Reshaping a nanobody against a bacterial VOC domain-containing protein

A tryptophan in a helix is the landmark of this site on a bacterial VOC domain-containing protein. Around it lie a second tryptophan in a loop, a hydrophobic patch and a pair of glutamates. The binder is a nanobody of 112 residues. All structures and binding effects here are computed estimates that only experiments could confirm.

Target sequence: MIRHISAIAEVVDDVDAAVEFYRDVLGLTVEHKPGGYYATVEIAGALHFSIWSRSAAAEATFGDRAAVDRIPLGFSVEFEVDSVNDATDAIGERRWDVVQSPKTESWGQSTSRFMLPSGMLGGFSETPWARRISQDLKATSE

Starting nanobody: EVQLVESGGGLVQAGGSLRLSCVASGITVRMSTLAWYRQPPGNERDWVATIIKQYNVYADSVKGRFTVSRDNAKNTLYLQMNSLEPEDTATYYCWDHGFKIWGQGTLVTVSS

Predicted starting complex, target first:
């Protein structure tokens, strides 16, 4: 079951240049390390909205920062799910190729990645605190 | 550079309280998704609590006893731990989810 969108990121080649757009043109608050692979955009309506270098996405997806040609530029979306293994198996049954099989990180988050119909990067995530957020959201709406 | 520095650990008797601090530099605590994890002796690191946007969320084992909070002026994340039990003995780590950065940890020992 898909619970919610856990993250939206604009995947770019030049994080510093993208930061200037979100900060100076859109007027949003952006936190970044100059020259870094990643920046966070403060905006209501998204749990996590970021700017993500293509090389960091290649590292996360393929374990190889040099595999940038396999990572599309544009917006990436992560869907929080109950089980990354089950969700990944379901799209495998499926018709959709998985570009990153399920893996679990040292902080307890599991991920898998696949291409969206548009050709952009998508994925599933299973995050330690996500069940608590989903329960809070359901309680509020009921 | 992004750094997280924990402090406030120590030895406390069961039923007691401690407040842990995590001072951040290179990131703004207000904007960050920040978490506490703990690693009991000889065990893996377990999630304890997260502050994300308007949400403060807790592992079942600590809910009602621990409170996560932040002080934006001091750029500091806190974990208030009440009604401590020997099972809470662990090294406690601060974690920034955006940059994937751990602190060095602070040891909490709860004696029976």
């Amino acid at each position: 079951m898909i619970r919610h969108i856990s993250a939206i990121a604009e995947v770019v080649d030049d994080v510093d240049a993208a930061v200037e757009f979100y900060r100076d043109v859109l007027g949003l608050t952006v936190e970044h390390k100059p020259g870094g692979y990643y920046a966070t955009v403060e905006i209501a309506g998204a749990l996590h909205f970021s700017i993500w270098s293509r090389s960091a996405a290649a590292e996360a997806t393929f374990g190889d920062r040099a595999a940038v040609d396999r990572i599309p530029l544009g917006f990436s979306v992560e869907f929080e799910v109950d089980s990354v293994n089950d969700a990944t198996d379901a799209i495998g049954e499926r018709r959709w190729d998985v570009v990153q099989s399920p893996k679990t990180e040292s902080w307890g988050q599991s991920t898998s990645r696949f291409m969206l119909p548009s050709g952009m990067l998508g994925g599933f995530s299973e995050t330690p605190w996500a069940r608590r957020i989903s329960q809070d959201l359901k309680a509020t709406s009921e | 550079e992004v750094q997280l520095v924990e402090s406030g650990g120590g030895l406390v008797q069961a039923g007691g309280s401690l407040r842990l601090s995590c001072v951040a530099s290179g990131i703004t605590v207000r904007m960050s998704t920040l978490a506490w994890y703990r690693q009991p002796p000889g065990n893996e690191r377990d999630w304890v609590a997260t502050i994300i946007k308007q949400y403060n969320v807790y592992a079942d084992s600590v809910k009602g006893r621990f409170t996560v909070s932040r002080d934006n002026a001091k750029n500091t994340l806190y974990l208030q731990m009440n009604s401590l039990e020997p099972e809470d003995t662990a090294t406690y780590y601060c974690w920034d989810h955006g940059f994937k950065i751990w602190g060095q940890g602070t040891l909490v020992t709860v004696s029976s």

Numbering is sequential along each chain, with no antibody scheme applied. At the start, the target's helical W129 meets the binder's W47, T50 and H97, while the target's W107 meets the binder's Y37, W95, K100 and W102. CDR1 faces the target's E31 and E42, and CDR2 covers its L47 and I133. Every swap below is in the binder and is made on the running best.

Design 1. All told, the S32N and V57K variant is predicted to bind the target far more weakly. Beforehand, S32 in CDR1 grazes the target's E31, and V57 in CDR2 rests against its R132. The variant cannot be placed reliably, so its contacts are unknown. A lysine beside an arginine may be repelled, but either swap could be responsible. Both are dropped.

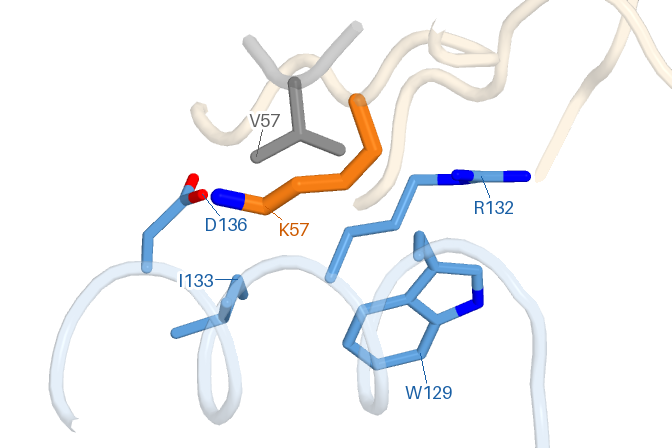
V57K near the target's W129, R132, I133 and D136, with the old side chain gray, the new one orange and target residues blue. The close-ups each come from a single predicted structure, whose polar contacts are dashed; the description keeps to bonds found in a majority of the models.

Design 2. When S32A, N56R and F99R are introduced, the modelled complex is tighter. In CDR3, R99 keeps the phenylalanine's contact with the target's Y38 and adds a salt bridge to its E31. Neither A32 nor position 56 in CDR2 makes steady contact, while the binder's W47 now reaches the target's R132. The new charge pair is a plausible cause, though it is not tested alone. All three swaps enter the running best.

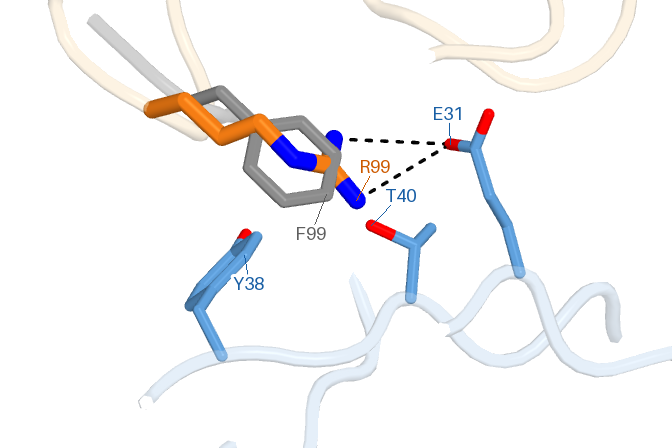
F99R beside the target's E31, Y38 and T40.

Design 3. The predicted effect of Y58F, W95K and R99A on binding, judged against the running best, is a large reduction. No dependable binding arrangement emerges. W95K replaces a CDR3 ring lying against the target's W107 with a charge, and R99A removes the side chain that pairs with its E31. Y58 in CDR2 bonds to the target's R132 through its backbone, which phenylalanine could also do. The CDR3 swaps are therefore the likelier culprits, and none of the three is kept.

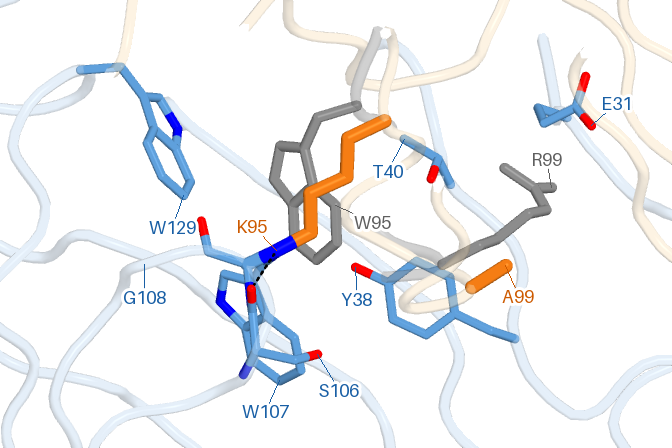
W95K and R99A with the target's E31, Y38, T40, W107 and W129.

Design 4. All told, the Y58V variant is expected to bind the target more strongly. Valine keeps the backbone hydrogen bond to the target's R132, so the tyrosine ring is evidently unnecessary for it. The contacts do not explain the gain, although valine's preference for strands might help steady this segment. V58 is carried forward.

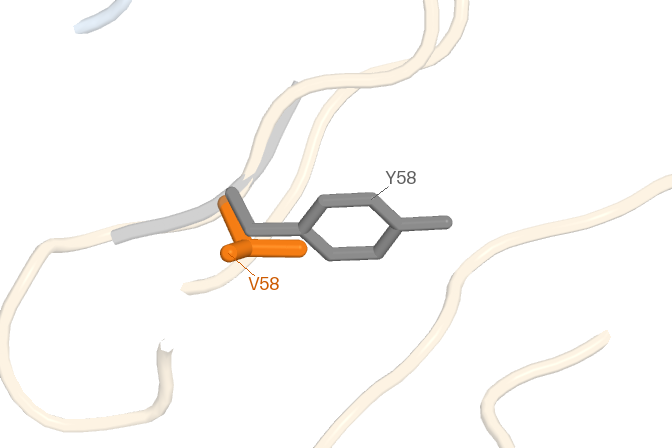
Y58V, with no target residue close enough to be drawn.

Design 5. When K100E is introduced, the modelled complex is much weaker. This CDR3 position touches the target's W107 both before and after, while the binder's T33 loses contact with the target's W129. Lysine can lay its long chain and positive charge against an electron-rich indole ring, and a shorter, negative glutamate probably suits that surface poorly. K100 stays.

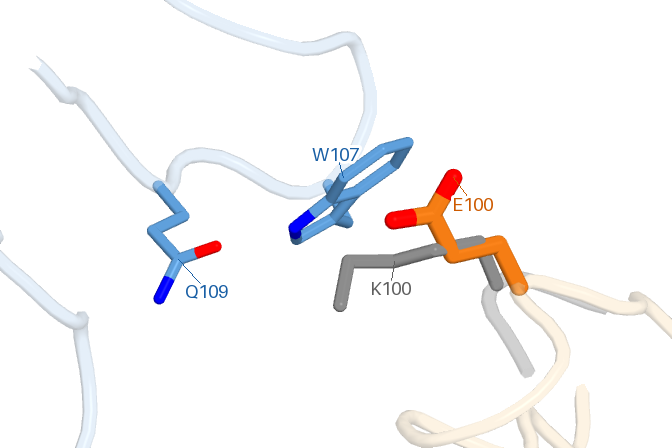
K100E next to the target's W107 and Q109.

Design 6. The computed effect of G26P and H97R on binding is a reduction. In CDR3, R97 keeps the histidine's contact with the target's W129 and also reaches its H48. In CDR1, however, P26 gives up a faint contact with the target's E31, R30 loses its salt bridge to E42, and M31 leaves T29 and E31. The binder's D96 also comes near the like-charged E31. A rigid proline may distort CDR1, but the arginine could shift the binder too. Neither swap is kept.

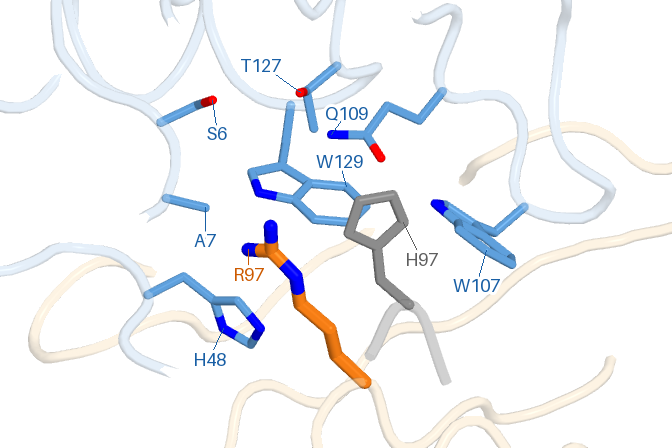
H97R among the target's H48, W107, Q109 and W129.

Design 7. All told, the T50Y variant is predicted to bind more weakly. This CDR2 position touches the target's W129 with either side chain. With tyrosine present, the binder's T33 trades its W129 contact for a hydrogen bond to the target's H48, and H97 reaches the target's W107. The rearrangement suggests that the larger ring crowds the space around W129. T50 remains.

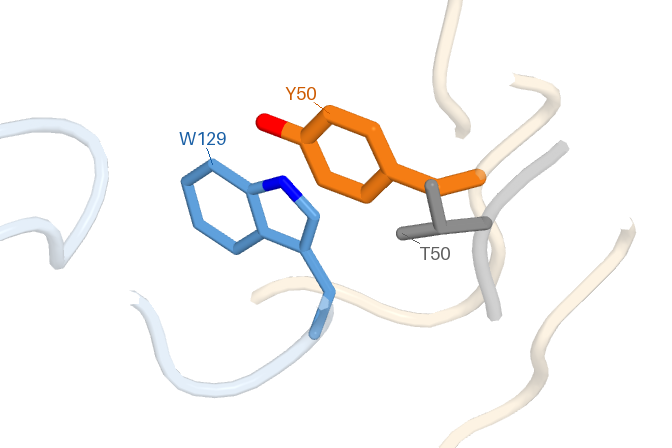
T50Y against the target's W129.

Design 8. When I27V, I52E and Y55A are introduced, the computed complex is far weaker. Position 27 in CDR1 only brushes the target's E31 either way. The larger changes are in CDR2, where E52 keeps the target's I133 but loses L47, and A55 retains just a trace of the tyrosine's spread over L47, I133, D136 and L137. The binder's R99 also loses its salt bridge. Stripping cover from a hydrophobic patch while placing a charge on it probably accounts for the loss. All three swaps are discarded.

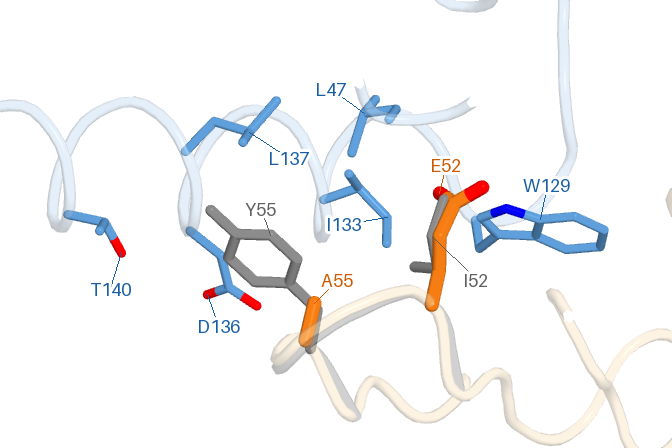
Y55A and I52E facing the target's L47, I133, D136 and L137.

Design 9. The predicted effect of G98N and R99W, judged against the running best, is an improvement. In CDR3, G98 only skims the target's Y38 and H48, whereas N98 settles against its T40, which the binder's M31 releases. W99 keeps the contact with Y38 but gives up the salt bridge to E31, so that pairing is dispensable. The binder's T33 now touches and hydrogen-bonds to the target's H48. A closer fit may outweigh the lost charge pair, and both swaps are carried forward.

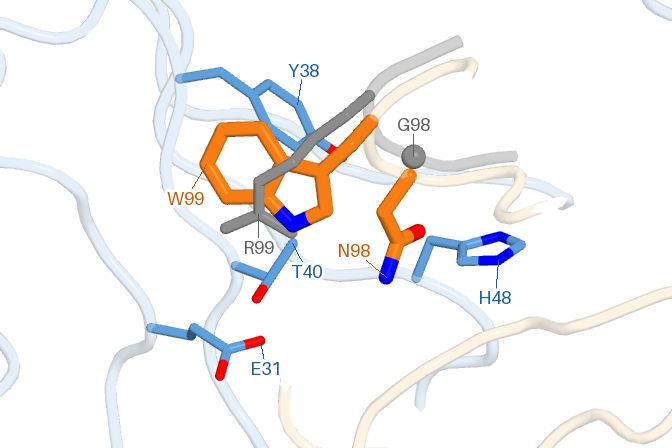
R99W and G98N near the target's E31, Y38, T40 and H48.

Design 10. All told, the N98Y variant is expected to bind the target more weakly. The tyrosine leaves the target's T40 and lies against its Y38 and H48, while the binder's T33 loses its hold on H48, hydrogen bond included. The ring seems to displace a useful neighbour, and new contacts from the binder's M31 and Y37 do not compensate. N98 stays.

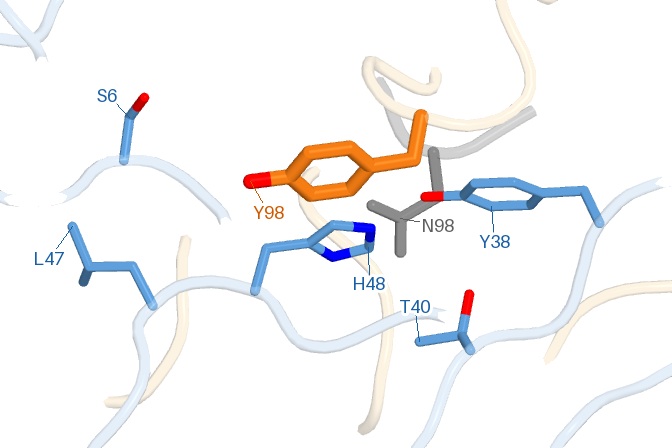
N98Y with the target's Y38, T40, L47 and H48.

Design 11. When V57Q is introduced, the modelled complex is much weaker. Glutamine keeps the valine's contacts with the target's R132 and I133, reaches W129 and hydrogen-bonds to D136. Meanwhile the binder's Y55 loses the target's L137, and N98 loses T40. A compact nonpolar side chain probably seats better against this helix, and an added hydrogen bond does not make up for it. V57 is retained.

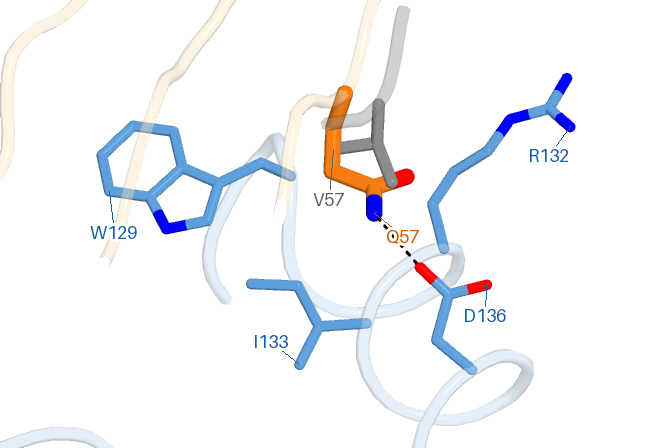
V57Q beside the target's W129, R132, I133 and D136.

Design 12. The computed effect of V57E and V58E on binding is a large reduction. E57 still touches the target's R132 and I133, but it forms no salt bridge and sits near the negative D136. E58 loses a faint contact with R132, and the binder's W99 leaves the target's Y38. Repulsion may contribute, though the neutral Q57 also fares badly, which points to the loss of valine itself. Both swaps are dropped.

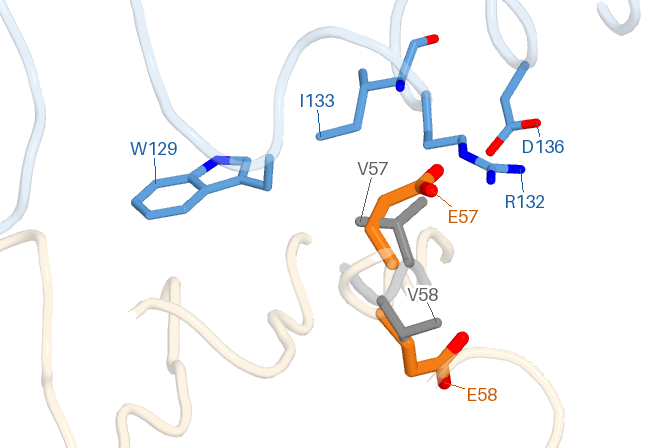
V57E and V58E near the target's W129, R132, I133 and D136.

Design 13. All told, the I27R and Y55F variant is predicted to bind more strongly. Where isoleucine scarcely reaches the target's E31, R27 lies against it and forms a salt bridge. F55 keeps the tyrosine's contacts with the target's L47, I133 and L137 and adds D136, so the hydroxyl appears unnecessary. The binder's W99 also gains the target's E31 and H32, and V2 reaches its P34. Either swap may drive the gain, and both join the running best.

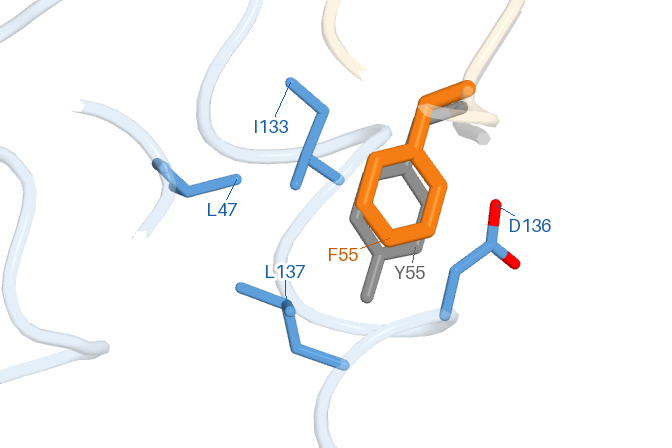
Y55F over the target's L47, I133, D136 and L137.

Design 14. When F55H and H97Y are introduced, the modelled complex is about as tight as before. H55 hydrogen-bonds to the target's D136 but loses L47 and L137. Y97 keeps the target's W107 and W129, adds H48 and hydrogen-bonds to Q109. Elsewhere, the binder's Y37 and I52 gain contacts while T33 and N98 lose some. Gains and losses may cancel, and the running best is unchanged.

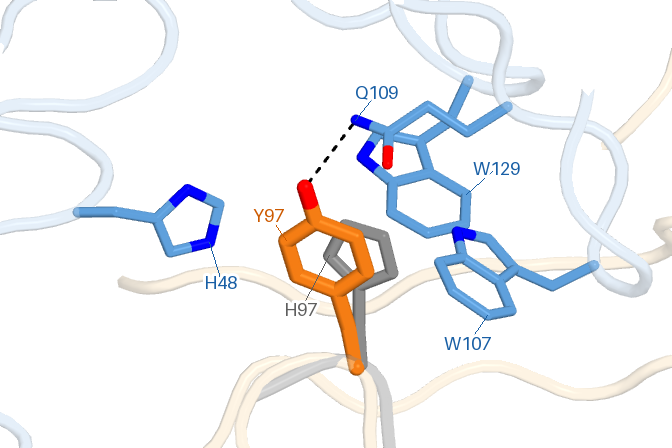
H97Y among the target's H48, W107, Q109 and W129.

Design 15. The predicted effect of R27E, T33F and V57Q, judged against the running best, is a large reduction. The variant has no trustworthy position on the target, so only the old contacts offer clues. R27E turns the partner of the target's E31 into a like charge, and T33F puts a bulky ring where a small CDR1 residue meets the target's H48 and W129. V57Q is already unfavorable alone, so the other swaps cannot be judged separately. None is kept.

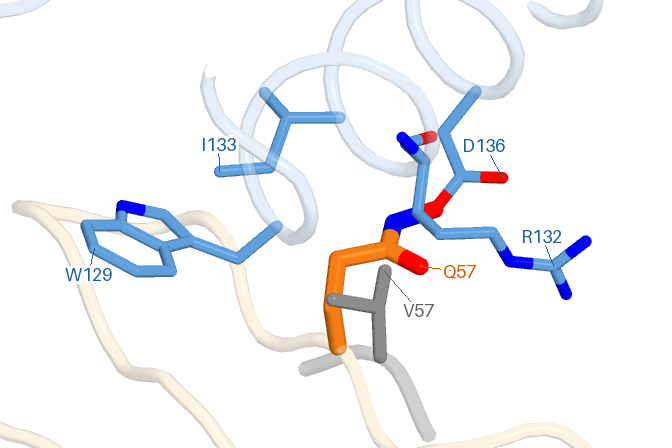
V57Q with the target's W129, R132, I133 and D136.

The best overall is design 13, which carries I27R, S32A, Y55F, N56R, Y58V, G98N and F99W relative to the start. It is predicted to bind far better than the starting nanobody, and its interface is modelled with confidence.

Final nanobody: EVQLVESGGGLVQAGGSLRLSCVASGRTVRMATLAWYRQPPGNERDWVATIIKQFRVVADSVKGRFTVSRDNAKNTLYLQMNSLEPEDTATYYCWDHNWKIWGQGTLVTVSS

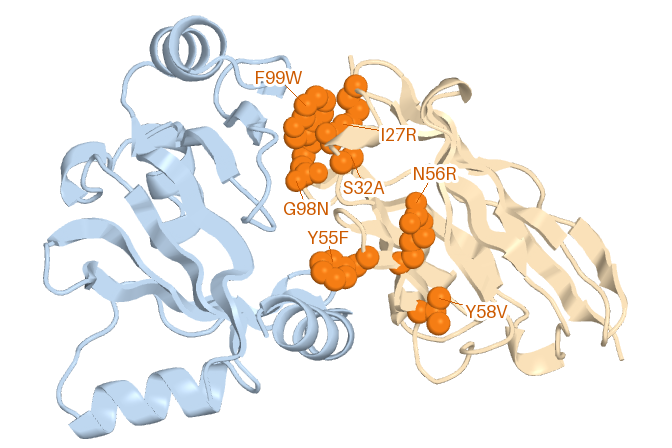
The whole final complex, with the target pale blue, the binder pale orange and side chains that differ from the start as orange spheres.

The predictions favor a binder that surrounds both target tryptophans. The binder's Y37, W95, W102 and K100 cover the target's W107, while W47, H97 and the small T33 and T50 accommodate its W129. The patch formed by the target's L47, I133 and L137 suits nonpolar side chains such as the binder's I52 and F55, with a compact valine at 57 and another at 58. The target's E31 and E42 pair with binder arginines at 27 and 30, and its R132 with the binder's D60. In CDR3, the favored combination is a modest asparagine at 98 against the target's T40 and a tryptophan at 99 against its Y38.

The predictions argue against glutamate at binder position 100, tyrosine at 50 or 98, and long polar or charged side chains at 57. Less certainly, because these swaps come in groups, they discourage removing the ring at 55 or 95 and placing a charge at 52. An extra contact or hydrogen bond is no guarantee of better predicted binding, especially when neighbouring residues lose theirs.